# Mutations in a minibinder against a mycobacterial DksA-type protein

The target was a DksA C4-type domain-containing protein from Mycobacteriaceae, or possibly one domain of it. Its binding site combined strands rich in positive charge with loops bearing aromatic side chains.

Target sequence: MTSRAGDESTTAEGVGAGQPAPPGDLELAGMEIPEDAGDHRDALIDILSRIPPHWGRWIDCEAGWFPLIVELHGQLLELDPNYVVRQVKEKFGSLRYYAGSSIADPVAQQRFSTLLEIAERFSTTVCEVCANPARLSVSNDSEPWHKTICTTCAQNVAANTGRVFRPHVPPPR

Starting minibinder, 77 residues: MRRKKYREFLKKLAEKLGKKKEFGPYIEVLFELDEEEELDPVEIILELGKRTGRDPEEVAELFSRNEKEIKEVMEEV

Backbone model:
């Protein structure tokens, strides 16, 4: 919802010779800070600020995952205070936190990657909507939609939208 | 089918950008990004950087300067 009027020259010139933004606005320019960030607002702003300009500064998941995202952010900061974020979103019911570190030490790089993997796996046990314990679920659509959502939130979604999520049951081996 | 549309997009993108010398390192990779899951534009940029050994910011900047051509391909598919 933060797209500007269709002035293509503004977007094309963000890297080059564009007008300087007012002080203070430059750091927040283009950020889509979630309205439901709550106590996480400052941490989410810090995460978004690590996304380079023009990469899309938003978090594309629901607020139930903000606590685990903020916890991951703190762990990554301990390894590399200057780490870069590329994209934060939900995909196929799990967190995708695309980030990188420039630290040369291979052990630190491996620890960085391991933290991302743990957070992604952990997200499949946390309701994306409300943060309560949850399981990966699939919708009853002809093209099923994946989402990690608890029973209570799934009932609300069904009541509000008609989409029914049920826990994913893997096929027997 | 969404997967077929994604493959067509990648093919047309590679053809359109292949006319520009600066995209030379990326053209073969674009043809090969038919991976297990559909990638969005950010994920494509990250994968291009990874496979070519280039900084993703360098890749993103190059693609940003050619946003018009990329959008034309998106609309054609």
């Amino acid at each position: 919802m933060t797209s500007r009027a269709g002035d293509e020259s503004t977007t094309a010139e963000g890297v080059g010779a564009g007008q300087p933004a007012p002080p203070g606005d430059l750091e927040l320019a283009g950020m889509e800070i979630p309205e439901d960030a709550g106590d996480h607002r400052d941490a989410l702003i810090d995460i978004l600020s690590r996304i380079p300009p023009h990469w899309g500064r938003w978090i594309d998941c629901e607020a139930g995952w903000f606590p685990l995202i903020v916890e991951l952010h703190g762990q990554l900061l301990e390894l590399d205070p200057n780490y870069v974020v590329r994209q934060v979103k939900e995909k196929f019911g799990s967190l995708r936190y695309y980030a990188g570190s420039s630290i040369a030490d291979p052990v630190a790089q491996q620890r960085f990657s391991t933290l991302l993997e743990i957070a992604e796996r952990f997200s499949t046990t946390v309701c994306e909507v409300c943060a309560n314990p949850a399981r990966l679920s699939v919708s009853n659509d002809s093209e099923p939609w994946h989402k990690t959502i608890c029973t209570t939130c799934a009932q609300n979604v069904a009541a509000n939208t008609g989409r029914v999520f049920r826990p994913h049951v893997p096929p027997p081996r | 089918m969404r997967r077929k549309k994604y493959r067509e997009f990648l093919k047309k993108l590679a053809e359109k950008l292949g006319k520009k010398k600066e995209f030379g390192p990326y053209i073969e990779v674009l043809f090969e990004l038919d991976e297990e899951e559909e990638l969005d534009p950010v994920e494509i940029i990250l994968e291009l950087g990874k496979r070519t050994g280039r900084d993703p910011e360098e890749v993103a900047e190059l693609f940003s300067r050619n946003e018009k051509e990329i959008k034309e391909v998106m609309e054609e598919v």

The target's strands presented R86, Q87, K89, K91, R96 and Y98, and its loops presented W55 and F92. The binder met them with helices 3 and 4 and the acidic loop preceding helix 3. All structures and changes in binding described here were computed, and none was measured.

Each mutant of the binder was built on, and compared with, the best design so far, called the baseline. Mutations were carried forward only where stated.

## 1. E57N and A60F

In helix 4, E57 formed a salt bridge with target R86, a hydrogen bond to target W55, and lay against both W55 and target P52. A60 also touched W55. The double mutant came out ahead in the prediction and became the baseline.

In a shifted pose, N57 hydrogen-bonded to R86, and F60 rested against W55 and R86. Binder V42 gained contact with R86, while binder L46 left both residues and binder P56 left W55. The phenyl ring probably buried more surface than alanine had, although neither mutation was tested alone.

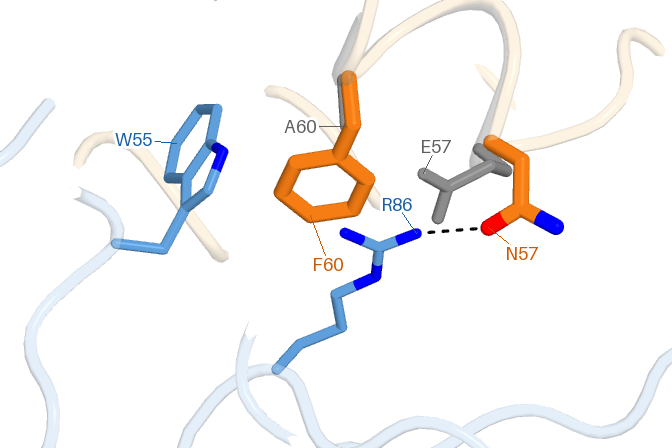
E57N and A60F near target W55 and R86, with the old binder laid onto the new pose (old side chains gray, new ones orange, target residues blue). The close-ups each come from a single predicted structure, whose polar contacts are dashed; a bond that most other predictions lack is treated as absent in the text.

## 2. V42Q

V42, in helix 3, sat among target W55, R86 and Q87. With glutamine there, computed binding went down sharply, and the binder could not be placed reliably. A longer, polar side chain probably fitted poorly in a space that suited compact, nonpolar valine.

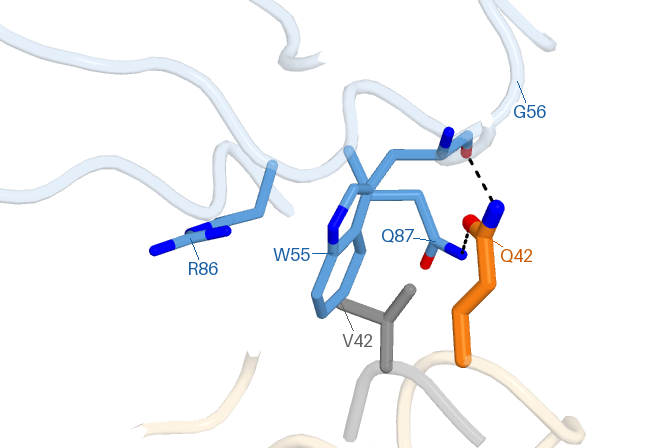
V42Q beside target W55, R86 and Q87.

## 3. D40F, V42W and E43T

Loop residue D40 hydrogen-bonded to target Q87 and paired with target K89, while V42 touched target W55, R86 and Q87. E43, in helix 3, formed salt bridges with target K89 and K91 and a hydrogen bond to target Y98. The mutant ranked far worse.

No dependable pose emerged. Removing acids that faced lysines and crowding position 42 were both plausible causes, but their effects could not be separated.

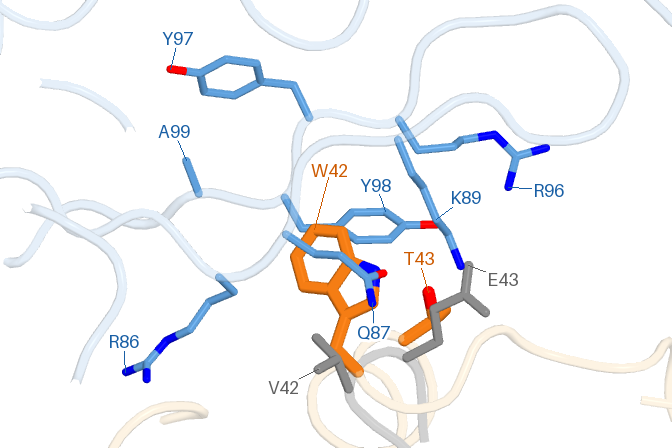
V42W and E43T laid onto the earlier pose, near target R86, Q87, K89 and Y98.

## 4. E37K

From the binder's loop, E37 made salt bridges with target K91 and R96 and leaned on target F92. Reversing its charge gave a poorer predicted binder. K37 still touched F92, but the salt bridges were gone, and the nearby basic residues probably repelled its positive charge.

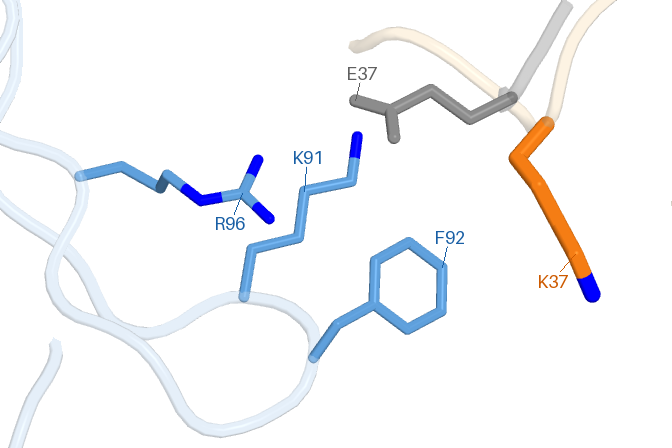
E37K with target K91, F92 and R96.

## 5. E43L

Leucine replaced the glutamate that engaged target K89, K91 and Y98. The change was expected to hurt badly, and it left the binder's position uncertain. Leucine can neither balance a lysine's charge nor accept a hydrogen bond from tyrosine, which likely accounted for the loss.

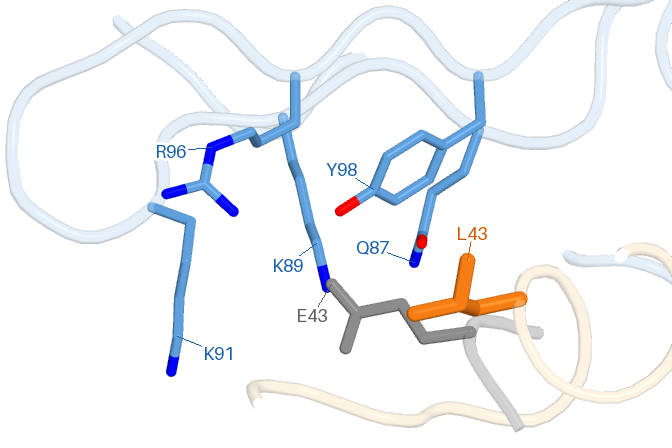
E43L facing target K89, K91 and Y98.

## 6. F63V and E67S

Both positions lay in helix 4, where F63 only grazed target W55 and E67 had no consistent partner on the target. This mutant came out behind in the prediction.

Neither new residue held a lasting target contact, so the contacts offered little explanation. Valine and serine both favor helices only weakly and may have made helix 4 less stable.

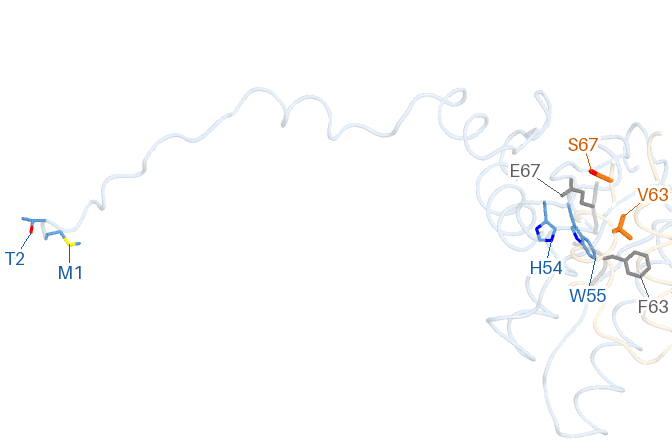
F63V and E67S, shown with target H54 and W55.

## 7. E43D, L46I and I70N

In helix 3, E43 engaged target K89, K91 and Y98, and L46 also rested on Y98. I70, in helix 4, made no regular contact with the target. Computed binding fell steeply.

D43 kept the lysine salt bridges, but neither it nor I46 reached Y98. The pose moved, and binder E37 lost target K91, F92 and R96. A hydrogen bond from N70 to target W55 and contacts from binder R2 and Y6 to target W58 did not compensate. The shorter acid may have pulled the binder out of register, though the other mutations could also have contributed.

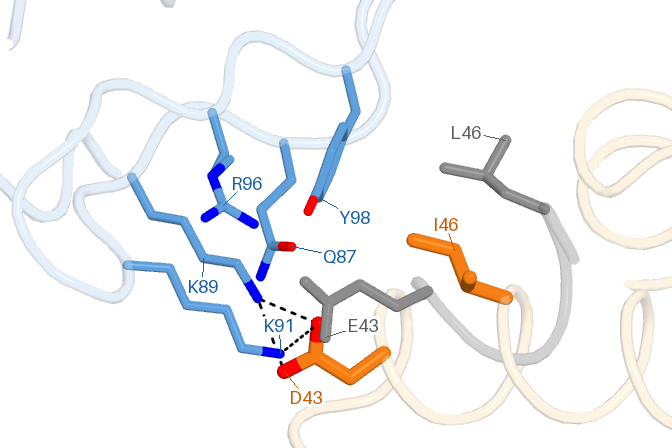
E43D and L46I near target K89, K91, R96 and Y98.

## 8. P41L

P41, at the start of helix 3, had no persistent contact with the target. The leucine mutant ranked better and was adopted as the baseline. L41 lay against target W55, probably extending the nonpolar surface that enclosed the indole ring.

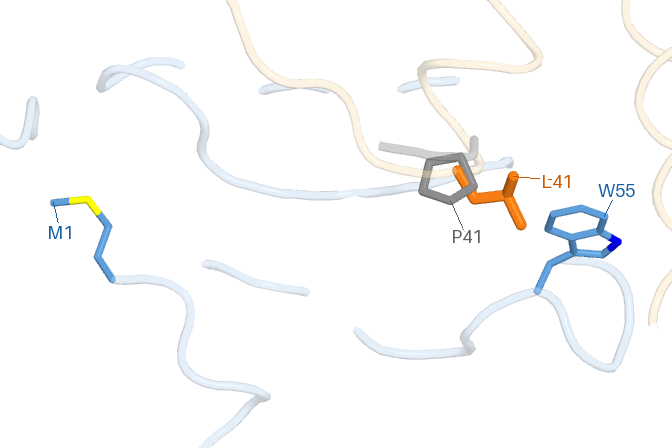
P41L with target M1 and W55.

## 9. V42T and E43W

These mutations replaced the valine touching target W55, R86 and Q87 and the glutamate engaging target K89, K91 and Y98. The result was a much poorer predicted binder.

T42 hydrogen-bonded to Q87 and touched Y98 but left W55 and R86, while W43 retained only Y98. As the binder shifted, its D40 gained a hydrogen bond to Y98, its E37 lost its salt bridges, and its E38 lost a backbone hydrogen bond to K91. The new polar contacts apparently could not replace the lost charge pairing and nonpolar fit.

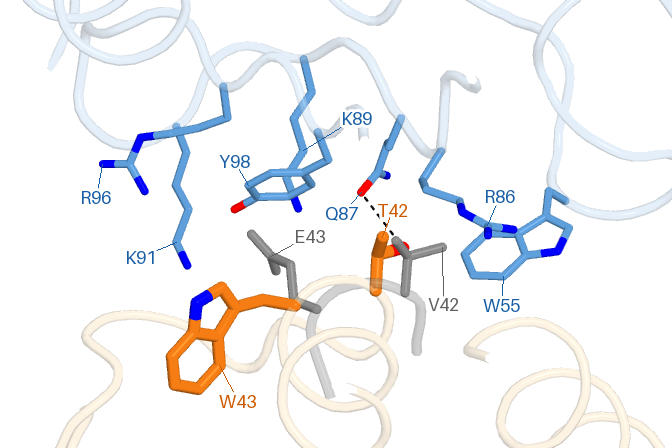
V42T and E43W among target W55, Q87, K89, K91 and Y98.

## 10. D40H and V42Q

D40 had bonded with target Q87 and K89, and V42 had nestled against target W55, R86 and Q87. The mutant fell far behind in the prediction, with no trustworthy placement. V42Q alone had already caused a large drop, so any added cost of removing the charge at position 40 remained unknown.

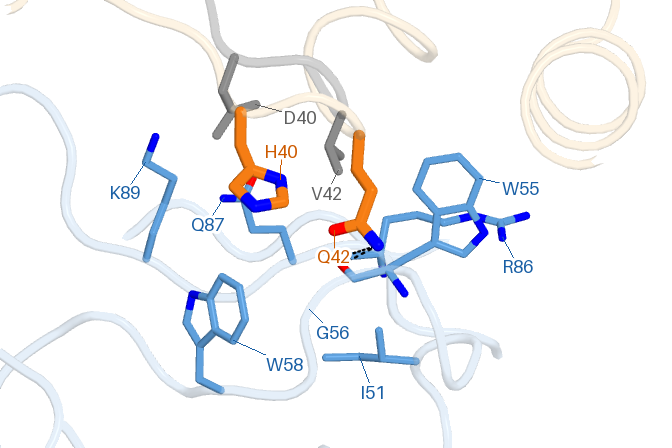
D40H and V42Q near target W55, R86, Q87 and K89.

## 11. S64F

In the baseline, S64 of helix 4 hydrogen-bonded to target W55. Phenylalanine at this position ranked far worse.

The binder took a different pose, in which F64 met target P20, outside the original site. The large ring may have been hard to accommodate in this baseline, but the contacts did not show why.

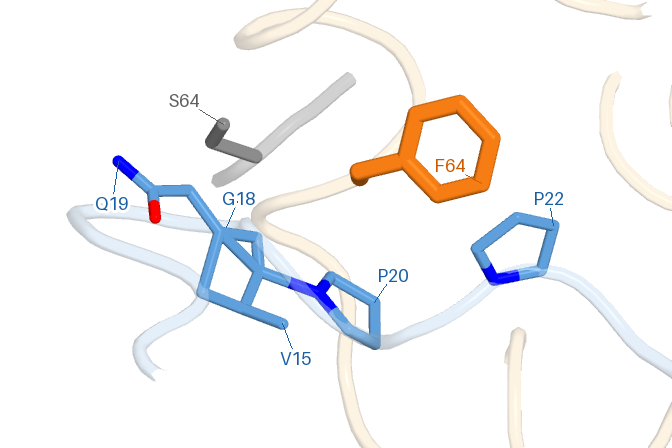
S64F near target Q19, P20 and P22, with the old binder laid onto the new pose.

## 12. P56E, S64F and E67M

Of these helix 4 residues, only S64 had a steady target contact, its hydrogen bond to W55. Computed binding went up, and all three mutations were carried forward.

With a shift in pose, E56 formed a salt bridge with target R86, F64 lay against target H54 and W55, and M67 also reached W55. Because S64F alone had been strongly unfavorable, its effect evidently depended on its companions. The new charge pair, the methionine contact or both may have held helix 4 where the ring could fit.

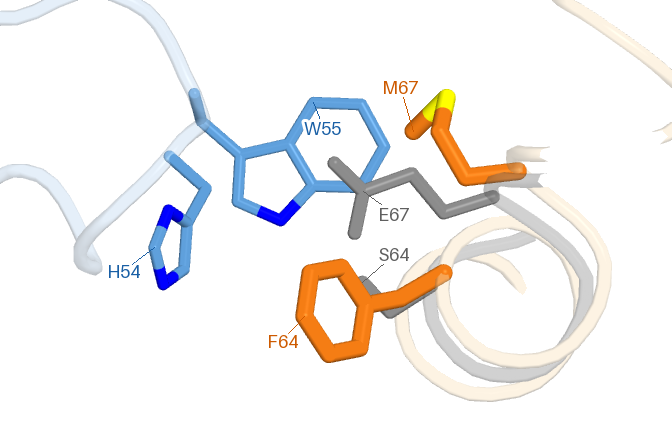
S64F and E67M beside target H54 and W55.

## 13. E37D

E37 touched target K91 and F92 and paired with the charges of target K91 and R96. Shortening it to aspartate left computed binding about the same, and the baseline kept glutamate.

The pose shifted, and D37 retained only F92. The salt bridges therefore seemed dispensable, suggesting that E37K had suffered mainly from bringing a positive charge to a basic patch.

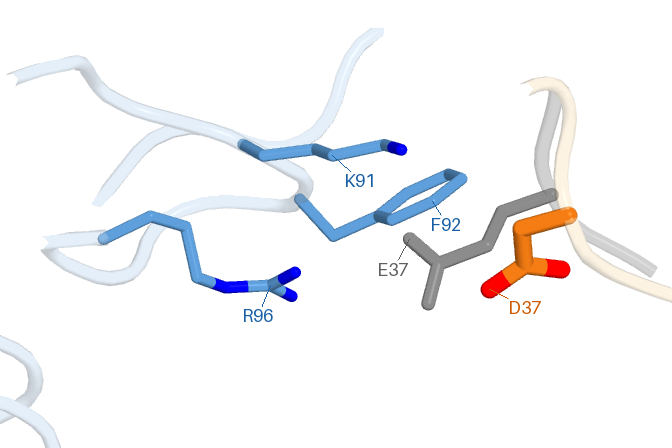
E37D with target K91, F92 and R96.

## 14. E38P and F60R

Loop residue E38 made a backbone hydrogen bond to target K91, and F60 covered target W55 and R86. Together the mutations were expected to hurt severely, and no reliable complex was obtained.

Proline may have distorted the loop backbone, while arginine would have put a positive charge beside R86. Either could have been responsible.

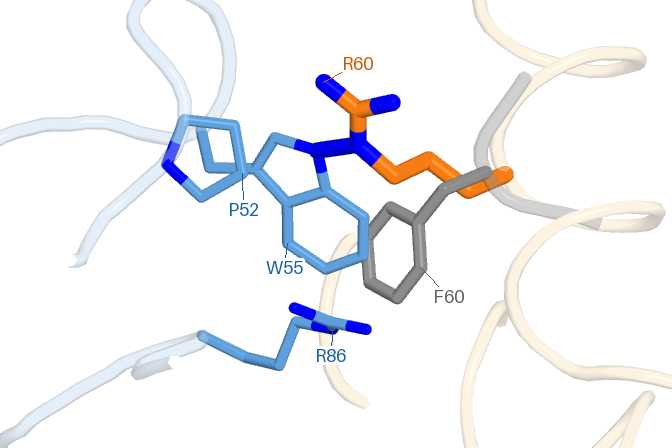
F60R near target P52, W55 and R86.

## 15. L41F

Phenylalanine replaced the leucine that rested on target W55. The mutant ranked about level with the baseline and was not retained.

F41 had no stable target contact. In the adjusted pose, binder V42 and F60 lost target R86, and binder F64 lost W55. Binder L46, F60 and R2 gained target W55, H54 and E143, respectively, which may have offset those losses.

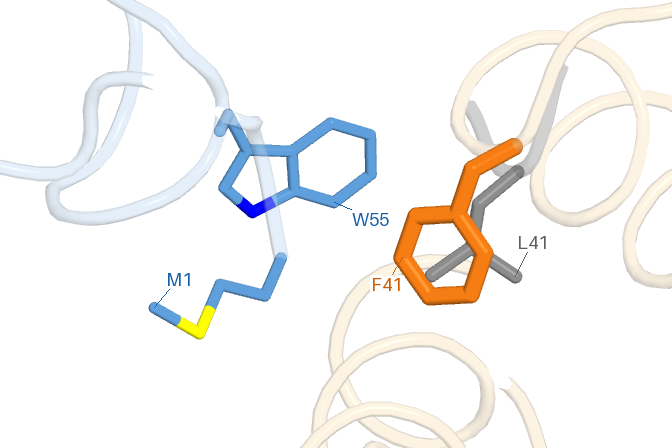
L41F with target M1 and W55.

## 16. L39P, I45V and F60Y

L39, in the loop, brushed target K91. I45, in helix 3, contacted target W55, and F60 contacted both W55 and target R86. This combination came out far behind in the prediction.

P39 still skimmed K91, but V45 scarcely reached W55. Y60 lay against target H54 and W55 and hydrogen-bonded to the H54 backbone, giving up R86. In the shifted binder, L41 left W55 as L46 met it, and E37 traded its close fit with target K91 and F92 for a backbone hydrogen bond to K91. Looser enclosure of W55 was a possible cause, though no single mutation could be blamed.

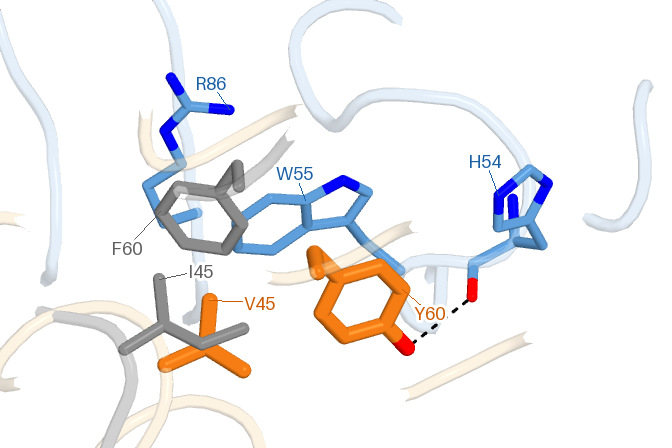
I45V and F60Y near target H54, W55 and R86.

## 17. F64R

F64 lay against target H54 and W55. Arginine made essentially no difference to predicted binding, and the baseline was unchanged. R64 made only glancing contact with W55, which suggested that the ring's contacts were not essential and that P56E or E67M had mattered more in mutant 12.

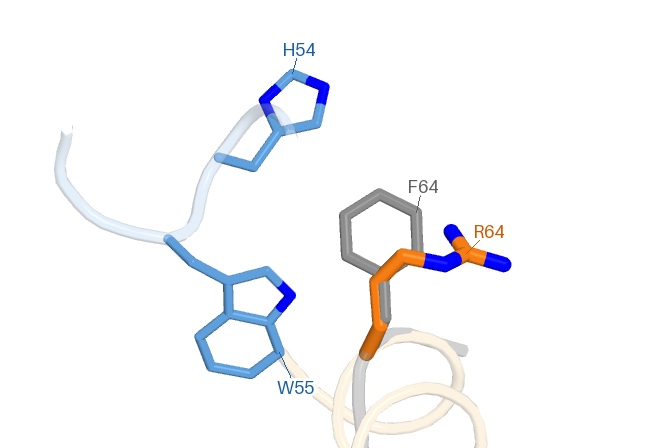
F64R beside target H54 and W55.

## 18. D40Y and V42M

Larger residues replaced D40, the partner of target Q87 and K89, and V42, which sat against target W55, R86 and Q87. Computed binding dropped heavily, and the pose could not be assigned with confidence.

Methionine preserved nonpolar character, so its extra length, the exchange of a small acid for tyrosine, or both probably disrupted the fit.

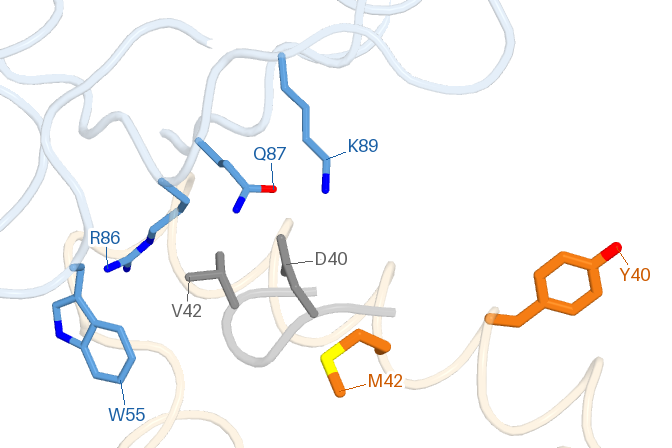
D40Y and V42M laid onto the earlier pose, near target W55, R86, Q87 and K89.

## The final design and what the predictions favored

Mutant 12 was the best design overall and a far better predicted binder than the start, with a confidently modelled interface. It carried P41L, P56E, E57N, A60F, S64F and E67M.

Final sequence: MRRKKYREFLKKLAEKLGKKKEFGPYIEVLFELDEEEELDLVEIILELGKRTGRDENEVFELFFRNMKEIKEVMEEV

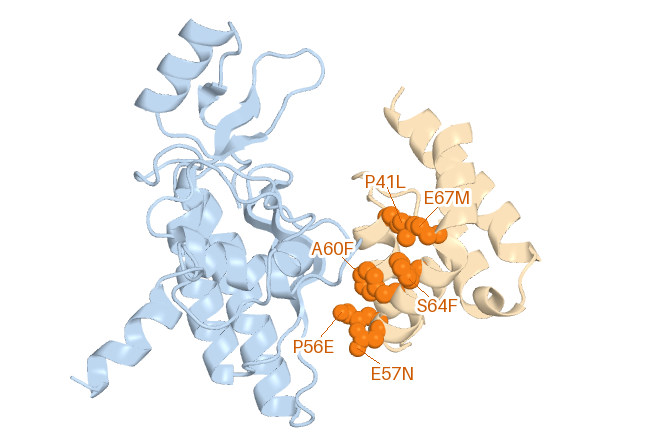
The final complex, with the target pale blue, the binder pale orange and side chains that differ from the start as orange spheres.

The predictions favored acidic binder residues opposite the target's basic strands. Glutamate at position 43 reached target K89, K91 and Y98, and every mutant lacking it ranked far worse. Aspartate at 40 suited target Q87 and K89, although it was never changed alone. Position 37 accepted either acid. Between the strands and target W55, position 42 favored compact, nonpolar valine.

Around target W55, the predictions favored a nonpolar enclosure of binder L41, I45, F60 and M67, with binder E56 and N57 offering polar partners to target R86. Of these, only leucine at 41 was shown to help on its own, and phenylalanine there ranked about the same. Position 64 accepted phenylalanine or arginine once E56 and M67 were present.

The predictions argued against a positive charge at 37, a longer polar residue at 42, a nonpolar replacement at 43, and phenylalanine at 64 without its accompanying helix 4 mutations. On the weaker evidence of combined mutations, they also disfavored bulky residues at 40 and 42, proline in the acidic loop, and arginine or tyrosine at 60.